Researcher: The site on L-threonylcarbamoyladenylate synthase from Hydrogenobaculum mixes charged side chains with prolines and nonpolar patches, so a binder must pair charges while covering greasy surface.

Target: MAFDVKKINEEGVIDSAIYILNKNMPICSPTDTIYGVLAIDNEEAQELLYKIRRPSKKPFLRLLPDIDFLEMYGFKPNDKVFELSKLEGVSIIIKAQDKSLGFRIPQKGFIKELLDKLKKPLLAPSCNKEGEPPAKSIEEAISYFKDEIPLYIDGGFIESPPSTIVEIEQNTIKIVREGMSIDKVKELINKL

Starting minibinder: QRRPLTPEERAEYRRLYRMFRRELEALKAEYRRRGDADADAFLDYLDDDEDADYMVQRALARQ

In silico complex, binder last:
Amino acid sequence: MAFDVKKINEEGVIDSAIYILNKNMPICSPTDTIYGVLAIDNEEAQELLYKIRRPSKKPFLRLLPDIDFLEMYGFKPNDKVFELSKLEGVSIIIKAQDKSLGFRIPQKGFIKELLDKLKKPLLAPSCNKEGEPPAKSIEEAISYFKDEIPLYIDGGFIESPPSTIVEIEQNTIKIVREGMSIDKVKELINKL
Amino acid sequence: QRRPLTPEERAEYRRLYRMFRRELEALKAEYRRRGDADADAFLDYLDDDEDADYMVQRALARQ
């Protein structure tokens, strides 16, 4: 099976990505942090992504086009969730009664343009085989997955701090991982 | 730095990555032994691959 490589600024690259994603197949793409293996959040695409990327089946973080997509998962954002979700590089684990969801809302860049046009949540683990280091270039991504991924979007060399992760259950906020925007996160938590 | 890594630098990266991976696994095993419910997000949503890579980035940037 063959795969395609397209540069991030190539005409029609977002349309190509959406075409593949809507066929329940993964793509490798730059995100707002590092390269990710992206797939639409449905049962068929998720099963394939677990097989090739995460056999342990630990949950995937979701990238959402905007906060309104939380309703698809049965969550209603409160003011704390809404305000924290607008910070760059902040991932939220929202918990209720008997369920949880990890998500981030990219604020800019190629991934935001893709999500705005796709209008669907994406599963988004880092671009590597489980237990191996994340790919920082498209060459490394191709070495991991070859034709298991039909489309690779080349954004050059990418290195980034990880997102800050906060866990929110009703009115309780816990910082799980300090990363991007941590000072703004701490400032916002103190006001809420 | 945006230049390609030399073979020595890549070997050092891999060594540090494996070391930090082992440290993270040990930390998670300790949390599991303690049965700390507050560690659930740490155990489930932290990606050891991503965190270990970041620890290497920081270690190499200080050289």
């Amino acid at each position: 099976m063959a795969f395609d490589v397209k540069k991030i600024n190539e005409e029609g690259v977002i349309d190509s990505a959406i075409y593949i994603l809507n066929k329940n197949m993964p793509i490798c793409s730059p995100t707002d942090t590092i390269y990710g293996v992206l797939a639409i959040d449905n049962e068929e695409a998720q099963e394939l992504l677990y097989k090739i990327r995460r056999p342990s089946k630990k949950p995937f973080l979701r990238l959402l086009p905007d906060i309104d997509f939380l309703e698809m998962y049965g969550f209603k954002p409160n003011d704390k969730v809404f305000e924290l979700s607008k910070l760059e590089g902040v991932s939220i684990i929202i918990k209720a009664q008997d369920k949880s969801l990890g998500f981030r809302i990219p604020q800019k860049g190629f991934i935001k343009e893709l999500l705005d046009k796709l209008k669907k949540p994406l599963l988004a683990p880092s671009c590597n085989k489980e237990g191996e280091p994340p790919a920082k270039s498209i060459e490394e991504a191709i070495s991991y997955f070859k034709d298991e991924i039909p489309l690779y979007i080349d954004g050059g060399f990418i290195e980034s701090p990880p997102s800050t992760i906060v866990e929110i259950e009703q009115n309780t906020i816990k910082i799980v991982r300090e990363g991007m925007s941590i000072d703004k996160v701490k400032e916002l938590i103190n006001k809420l | 730095q945006r230049r390609p890594l030399t073979p020595e630098e890549r070997a050092e990266y891999r060594r540090l990555y494996r070391m930090f991976r082992r440290e993270l696994e040990a930390l998670k095993a300790e949390y599991r032994r303690r049965g700390d419910a507050d560690a659930d997000a740490f155990l489930d949503y932290l990606d050891d691959d991503e965190d270990a890579d970041y620890m290497v980035q920081r270690a190499l940037a200080r050289q």

Modeller: Every structure and change in binding here is computed, with none measured. Mutations are always in the binder, and each variant is compared with the template, the best design so far.

Researcher: Say whether arginine 2 to glutamate, arginine 14 to isoleucine and tyrosine 54 to phenylalanine together raise binding.

Modeller: They don't; predicted binding is flat. Position 2 still only grazes the target. In helix 1, Ile14 gives up a salt bridge to target Glu132 and most contact with Pro133. In helix 3, Phe54 keeps target Pro162 but loses Pro161.

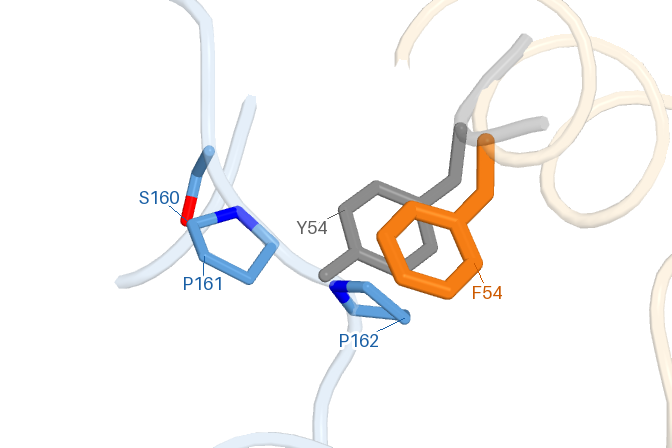
Tyrosine 54 to phenylalanine near target Pro161 and Pro162, with the old side chain gray, the new orange and the target blue. Dashes in these pictures mark polar contacts in a single prediction; only those that persist from model to model count as bonds in the text.

Researcher: True or false: lysine 28 to asparagine would boost affinity.

Modeller: False; predicted affinity stays level. This removes a positive charge in helix 1 near target Lys58, but Asn28 finds no lasting partner. That repulsion apparently costs little.

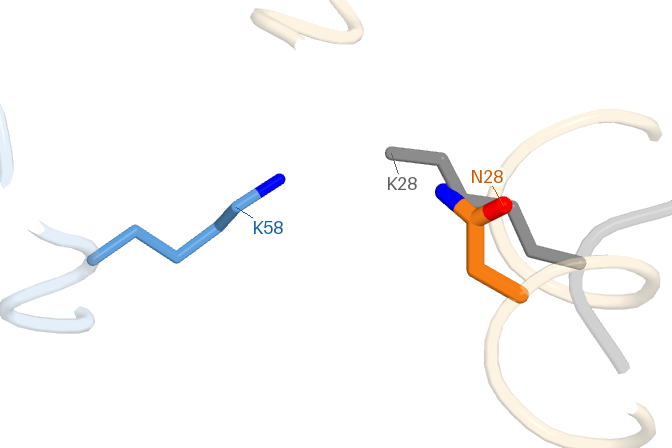
Lysine 28 to asparagine, with target Lys58.

Researcher: Do tyrosine 45 to leucine, leucine 46 to aspartate and glutamine 57 to histidine make a stronger binder or a weaker one?

Modeller: A weaker one, the model predicts, with no reliable placement. Tyr45 in helix 2 had covered target Pro59, Ile93, Leu101 and Gly102, while Leu46 lay against Arg177 and Gln57 against Glu159 of the target. Leucine may underfill the ring's site, but the mutations can't be judged separately.

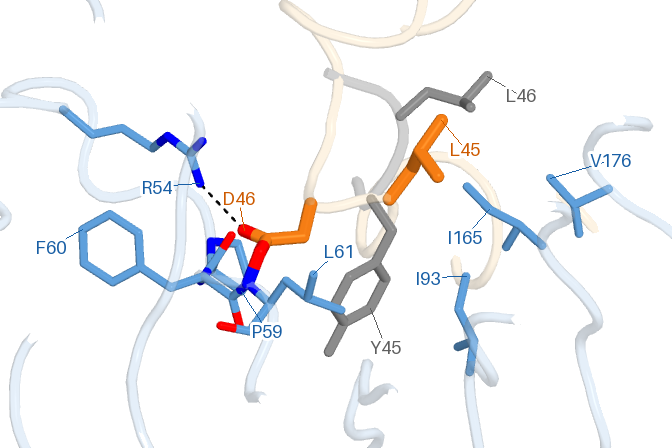
Tyrosine 45 to leucine and leucine 46 to aspartate near target Pro59, Phe60 and Ile93.

Researcher: Predict how alanine 37 to threonine affects complex formation.

Modeller: It is predicted to leave it unaffected. Neither side chain holds a contact with the target from this loop position.

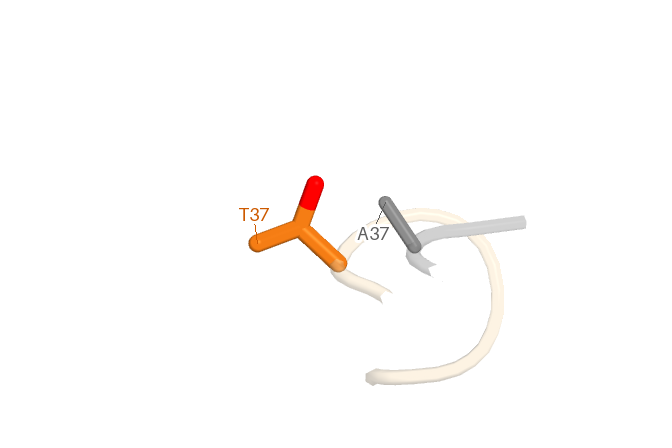
Alanine 37 to threonine, with no target residue close enough to draw.

Researcher: Briefly: tyrosine 17 to leucine and binding?

Modeller: Impairs it in the prediction, leaving the docking uncertain. Tyr17 in helix 1 had rested on target Glu132 and Pro133 and hydrogen-bonded to the Glu132 backbone. Leucine probably cannot replace a flat ring against that loop.

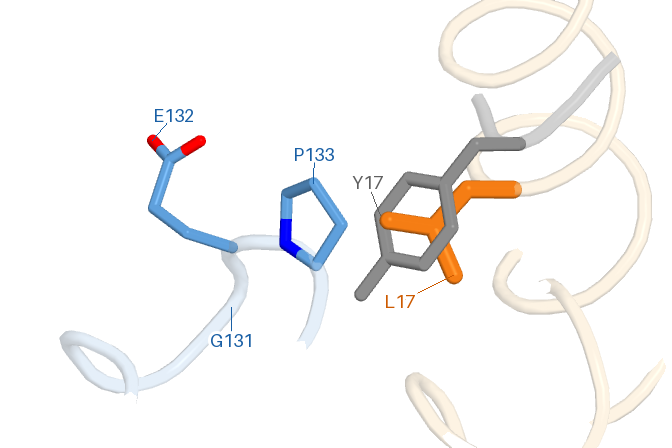
Tyrosine 17 to leucine, overlaid on the earlier pose beside target Gly131, Glu132 and Pro133.

Researcher: Do arginine 2 to aspartate, arginine 14 to tyrosine and glutamine 57 to arginine raise binding?

Modeller: They do, by prediction, and this becomes the template. Asp2 settles against target Phe157, and Tyr14 keeps contact with target Pro133 while losing the Glu132 salt bridge. Arg57 in helix 3 adds a salt bridge to target Glu159 and a hydrogen bond to the Ser160 backbone, despite nearby Lys136. Any of the three could contribute.

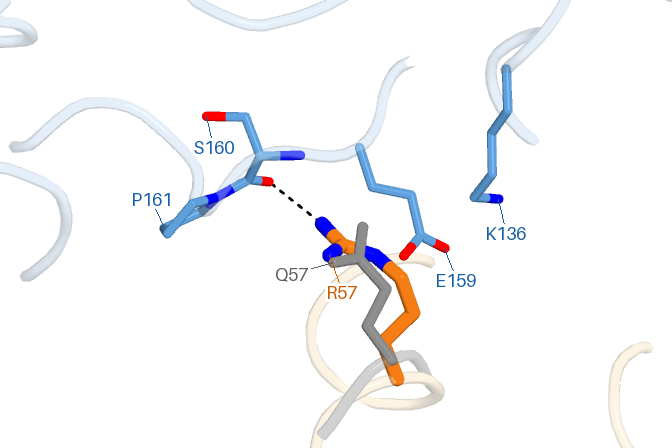
Glutamine 57 to arginine among target Lys136, Glu159 and Ser160.

Researcher: True or false: glutamate 50 to arginine, aspartate 51 to threonine and arginine 57 to glutamine would boost affinity.

Modeller: False; modelled affinity holds level. Gln57 loses arginine's polar links, and Thr51 reduces a salt bridge with target Arg177 to a hydrogen bond. Arg50 gains hydrogen bonds to the backbone of target Ser160 and Pro161, perhaps compensating.

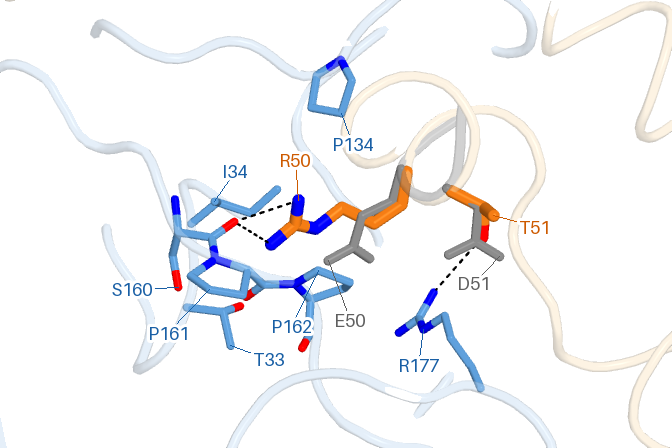
Glutamate 50 to arginine and aspartate 51 to threonine near target Ile34, Ser160, Pro161 and Arg177.

Researcher: Stronger or weaker with tyrosine 13 to isoleucine, tyrosine 14 to leucine and aspartate 49 to serine?

Modeller: Much weaker in the prediction, with no dependable pose. Both helix 1 rings had pressed on target Pro133. Asp49 in helix 3 had paired with target Arg53 and hydrogen-bonded to Asn128 and the Gly131 backbone. Serine is shorter and uncharged, so lost packing, lost pairing or both could be responsible.

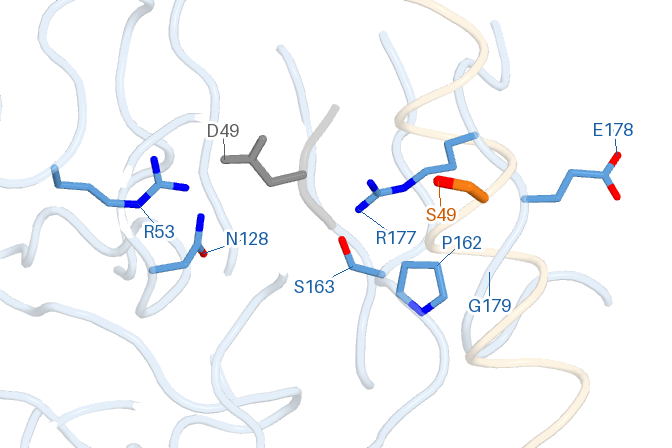
Aspartate 49 to serine, overlaid on the earlier pose near target Arg53 and Asn128.

Researcher: Predict the effect of tyrosine 17 to phenylalanine on complex formation.

Modeller: The complex is predicted to be favoured, and Phe17 enters the template. The ring still covers target Gly131, Glu132 and Pro133, though the hydrogen bonds to their backbone go. Perhaps the hydroxyl never repaid the cost of shedding its water.

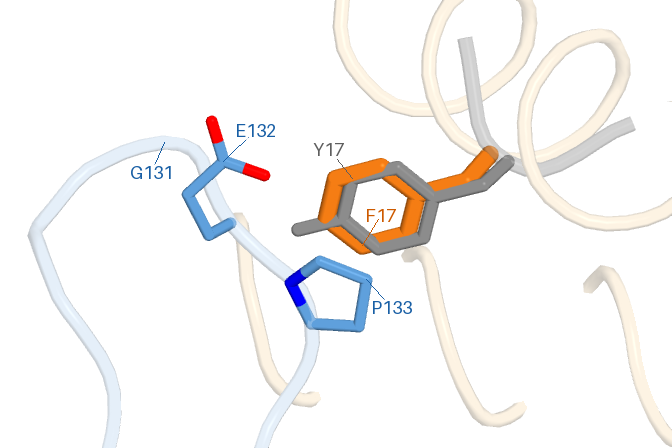
Tyrosine 17 to phenylalanine against target Gly131, Glu132 and Pro133.

Researcher: Briefly: aspartate 38 to serine?

Modeller: No predicted effect on binding. This loop residue hydrogen-bonds to target Lys95 through its own backbone, which serine does equally well.

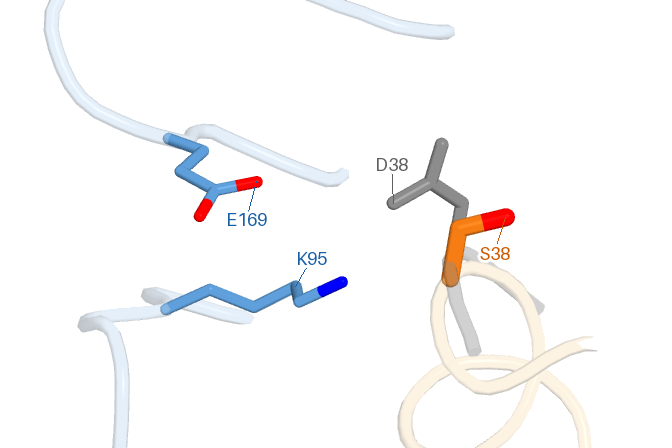
Aspartate 38 to serine near target Lys95 and Glu169.

Researcher: Say whether phenylalanine 17 to tyrosine, tyrosine 45 to phenylalanine and aspartate 53 to serine raise binding.

Modeller: They don't; predicted binding falls sharply, and the placement becomes unreliable. Position 17 reverts to the less favoured ring, position 45 loses the hydroxyl near target Gly102, and Ser53 lacks the charge that paired with target Lys136. This variant alone cannot apportion the loss.

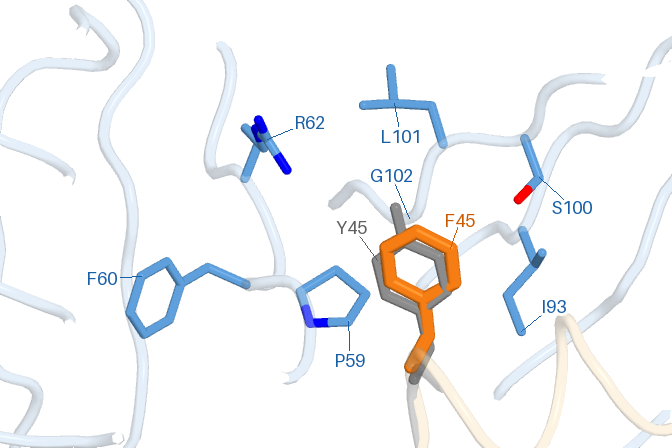
Tyrosine 45 to phenylalanine among target Pro59, Phe60, Ile93 and Gly102.

Researcher: True or false: lysine 28 to glutamate, arginine 32 to glutamine and glutamate 50 to isoleucine would boost affinity.

Modeller: False; computed affinity is level. Two positive charges near target Lys58 go, but Glu28 hardly reaches it, and binder Asp48 loses its salt bridge there. Ile50 touches target Ile34 and Ser126 just as glutamate did, suggesting a tolerant position.

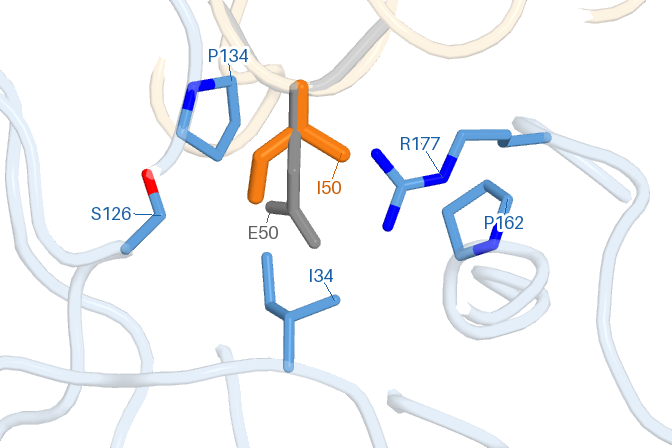
Glutamate 50 to isoleucine near target Ile34 and Ser126.

Researcher: Is phenylalanine 17 to lysine stronger or weaker than the template?

Modeller: Far weaker, as modelled. Lys17 keeps only target Gly131, the binder shifts, and its Tyr14 comes off target Pro133. A flexible, charged chain seems a poor substitute for the ring's broad face.

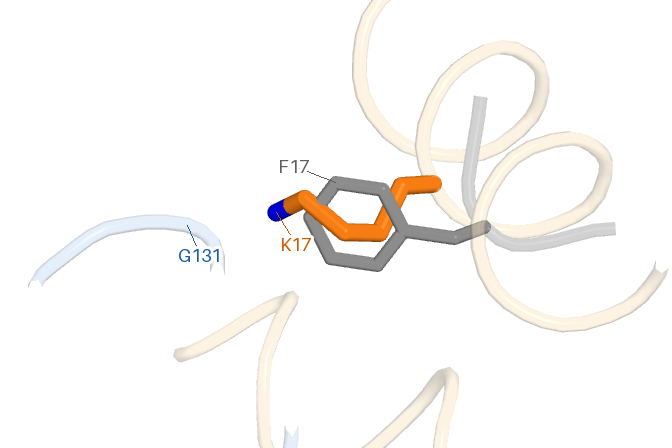
Phenylalanine 17 to lysine by target Gly131, with the old binder laid onto the new pose.

Researcher: Predict complex formation with phenylalanine 17 to proline, arginine 21 to glutamate and aspartate 38 to glutamate.

Modeller: It is predicted to be strongly disfavoured, with no trustworthy pose. Proline removes the ring and may kink helix 1. Glu21 replaces an arginine that touched target Gly131, putting negative charge near an acidic loop. Position 38 had bonded only through backbone, making it the least likely cause.

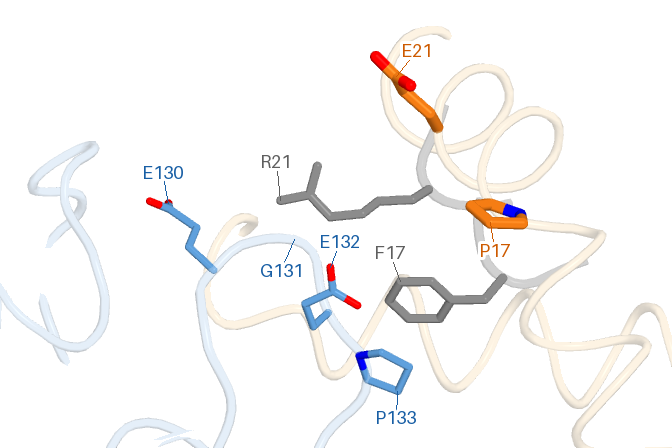
Phenylalanine 17 to proline and arginine 21 to glutamate, overlaid on the earlier pose by target Glu130 to Pro133.

Researcher: Briefly: alanine 37 to threonine, aspartate 38 to serine and tyrosine 45 to phenylalanine?

Modeller: They greatly improve predicted binding and form the new template. Phe45 loses the hydrogen bond to target Gly102 but keeps its packing and adds Ser100. The backbone of binder residues 43, 44 and 46 now hydrogen-bonds to target Lys58. Both loop mutations were neutral alone, so Phe45 is the likeliest source, though it is never tested singly. That also casts suspicion on Ser53 and Tyr17 in the earlier Phe45 variant.

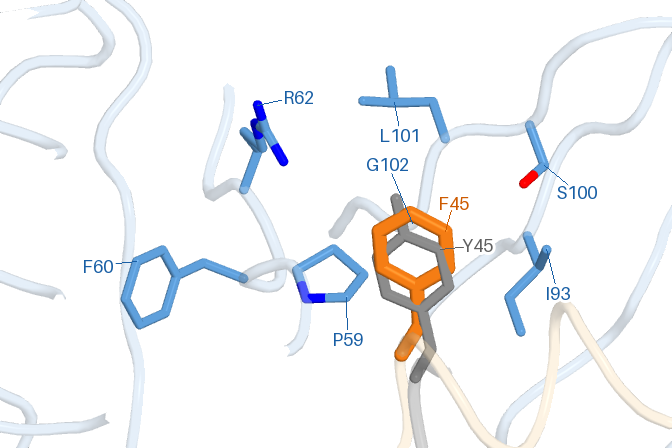
Tyrosine 45 to phenylalanine beside target Pro59, Ile93, Ser100 and Leu101.

Researcher: Does tyrosine 13 to arginine raise binding?

Modeller: It doesn't; predicted binding drops steeply. Arg13 gains a salt bridge to target Glu140 and a hydrogen bond to the Pro134 backbone, but leaves Pro133. Those polar links, competing with water, apparently cannot replace a ring on proline.

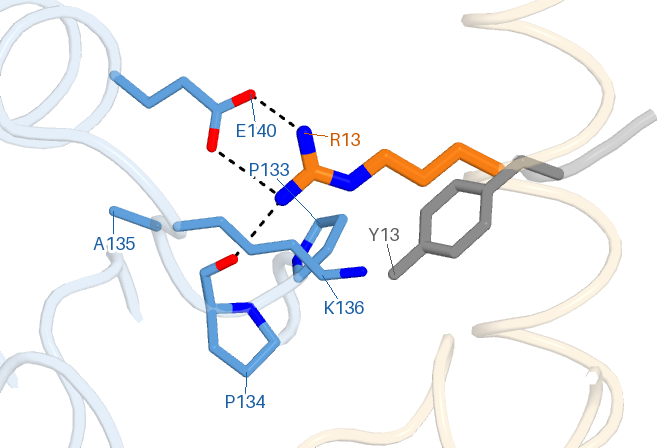
Tyrosine 13 to arginine near target Pro133, Pro134 and Glu140.

Researcher: Which design comes out best?

Modeller: The one carrying Asp2, Tyr14, Phe17, Thr37, Ser38, Phe45 and Arg57, predicted to bind far better than the start, with a confident interface.

Final sequence: QDRPLTPEERAEYYRLFRMFRRELEALKAEYRRRGDTSADAFLDFLDDDEDADYMVRRALARQ

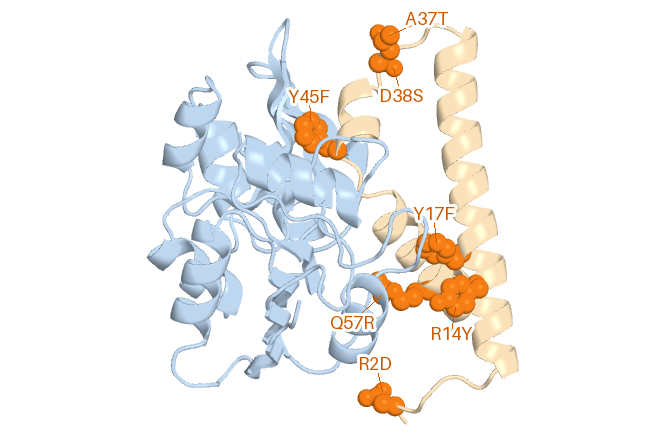
The final complex, target pale blue and binder pale orange, with side chains that differ from the start as orange spheres.

Researcher: What does this target want from a binder?

Modeller: The predictions favour aromatic rings at two patches. Binder Tyr13, Tyr14 and Phe17 gather on target Pro133, with the clearest evidence at 13 and 17. Binder Phe45 covers target Pro59, Phe60, Ile93 and Leu101. At 17, and probably 45, phenylalanine beats tyrosine.

Around these, the modelled interface pairs binder Asp47 and Asp49 with target Arg53, Asp48 with Lys58, Asp53 with Lys136 and Arg57 with Glu159, though none is tested alone. Binder positions 28, 37, 38 and 50 look tolerant. The predictions argue against trading the rings at 13, 17 or 45 for aliphatic or charged side chains, even when a new salt bridge results.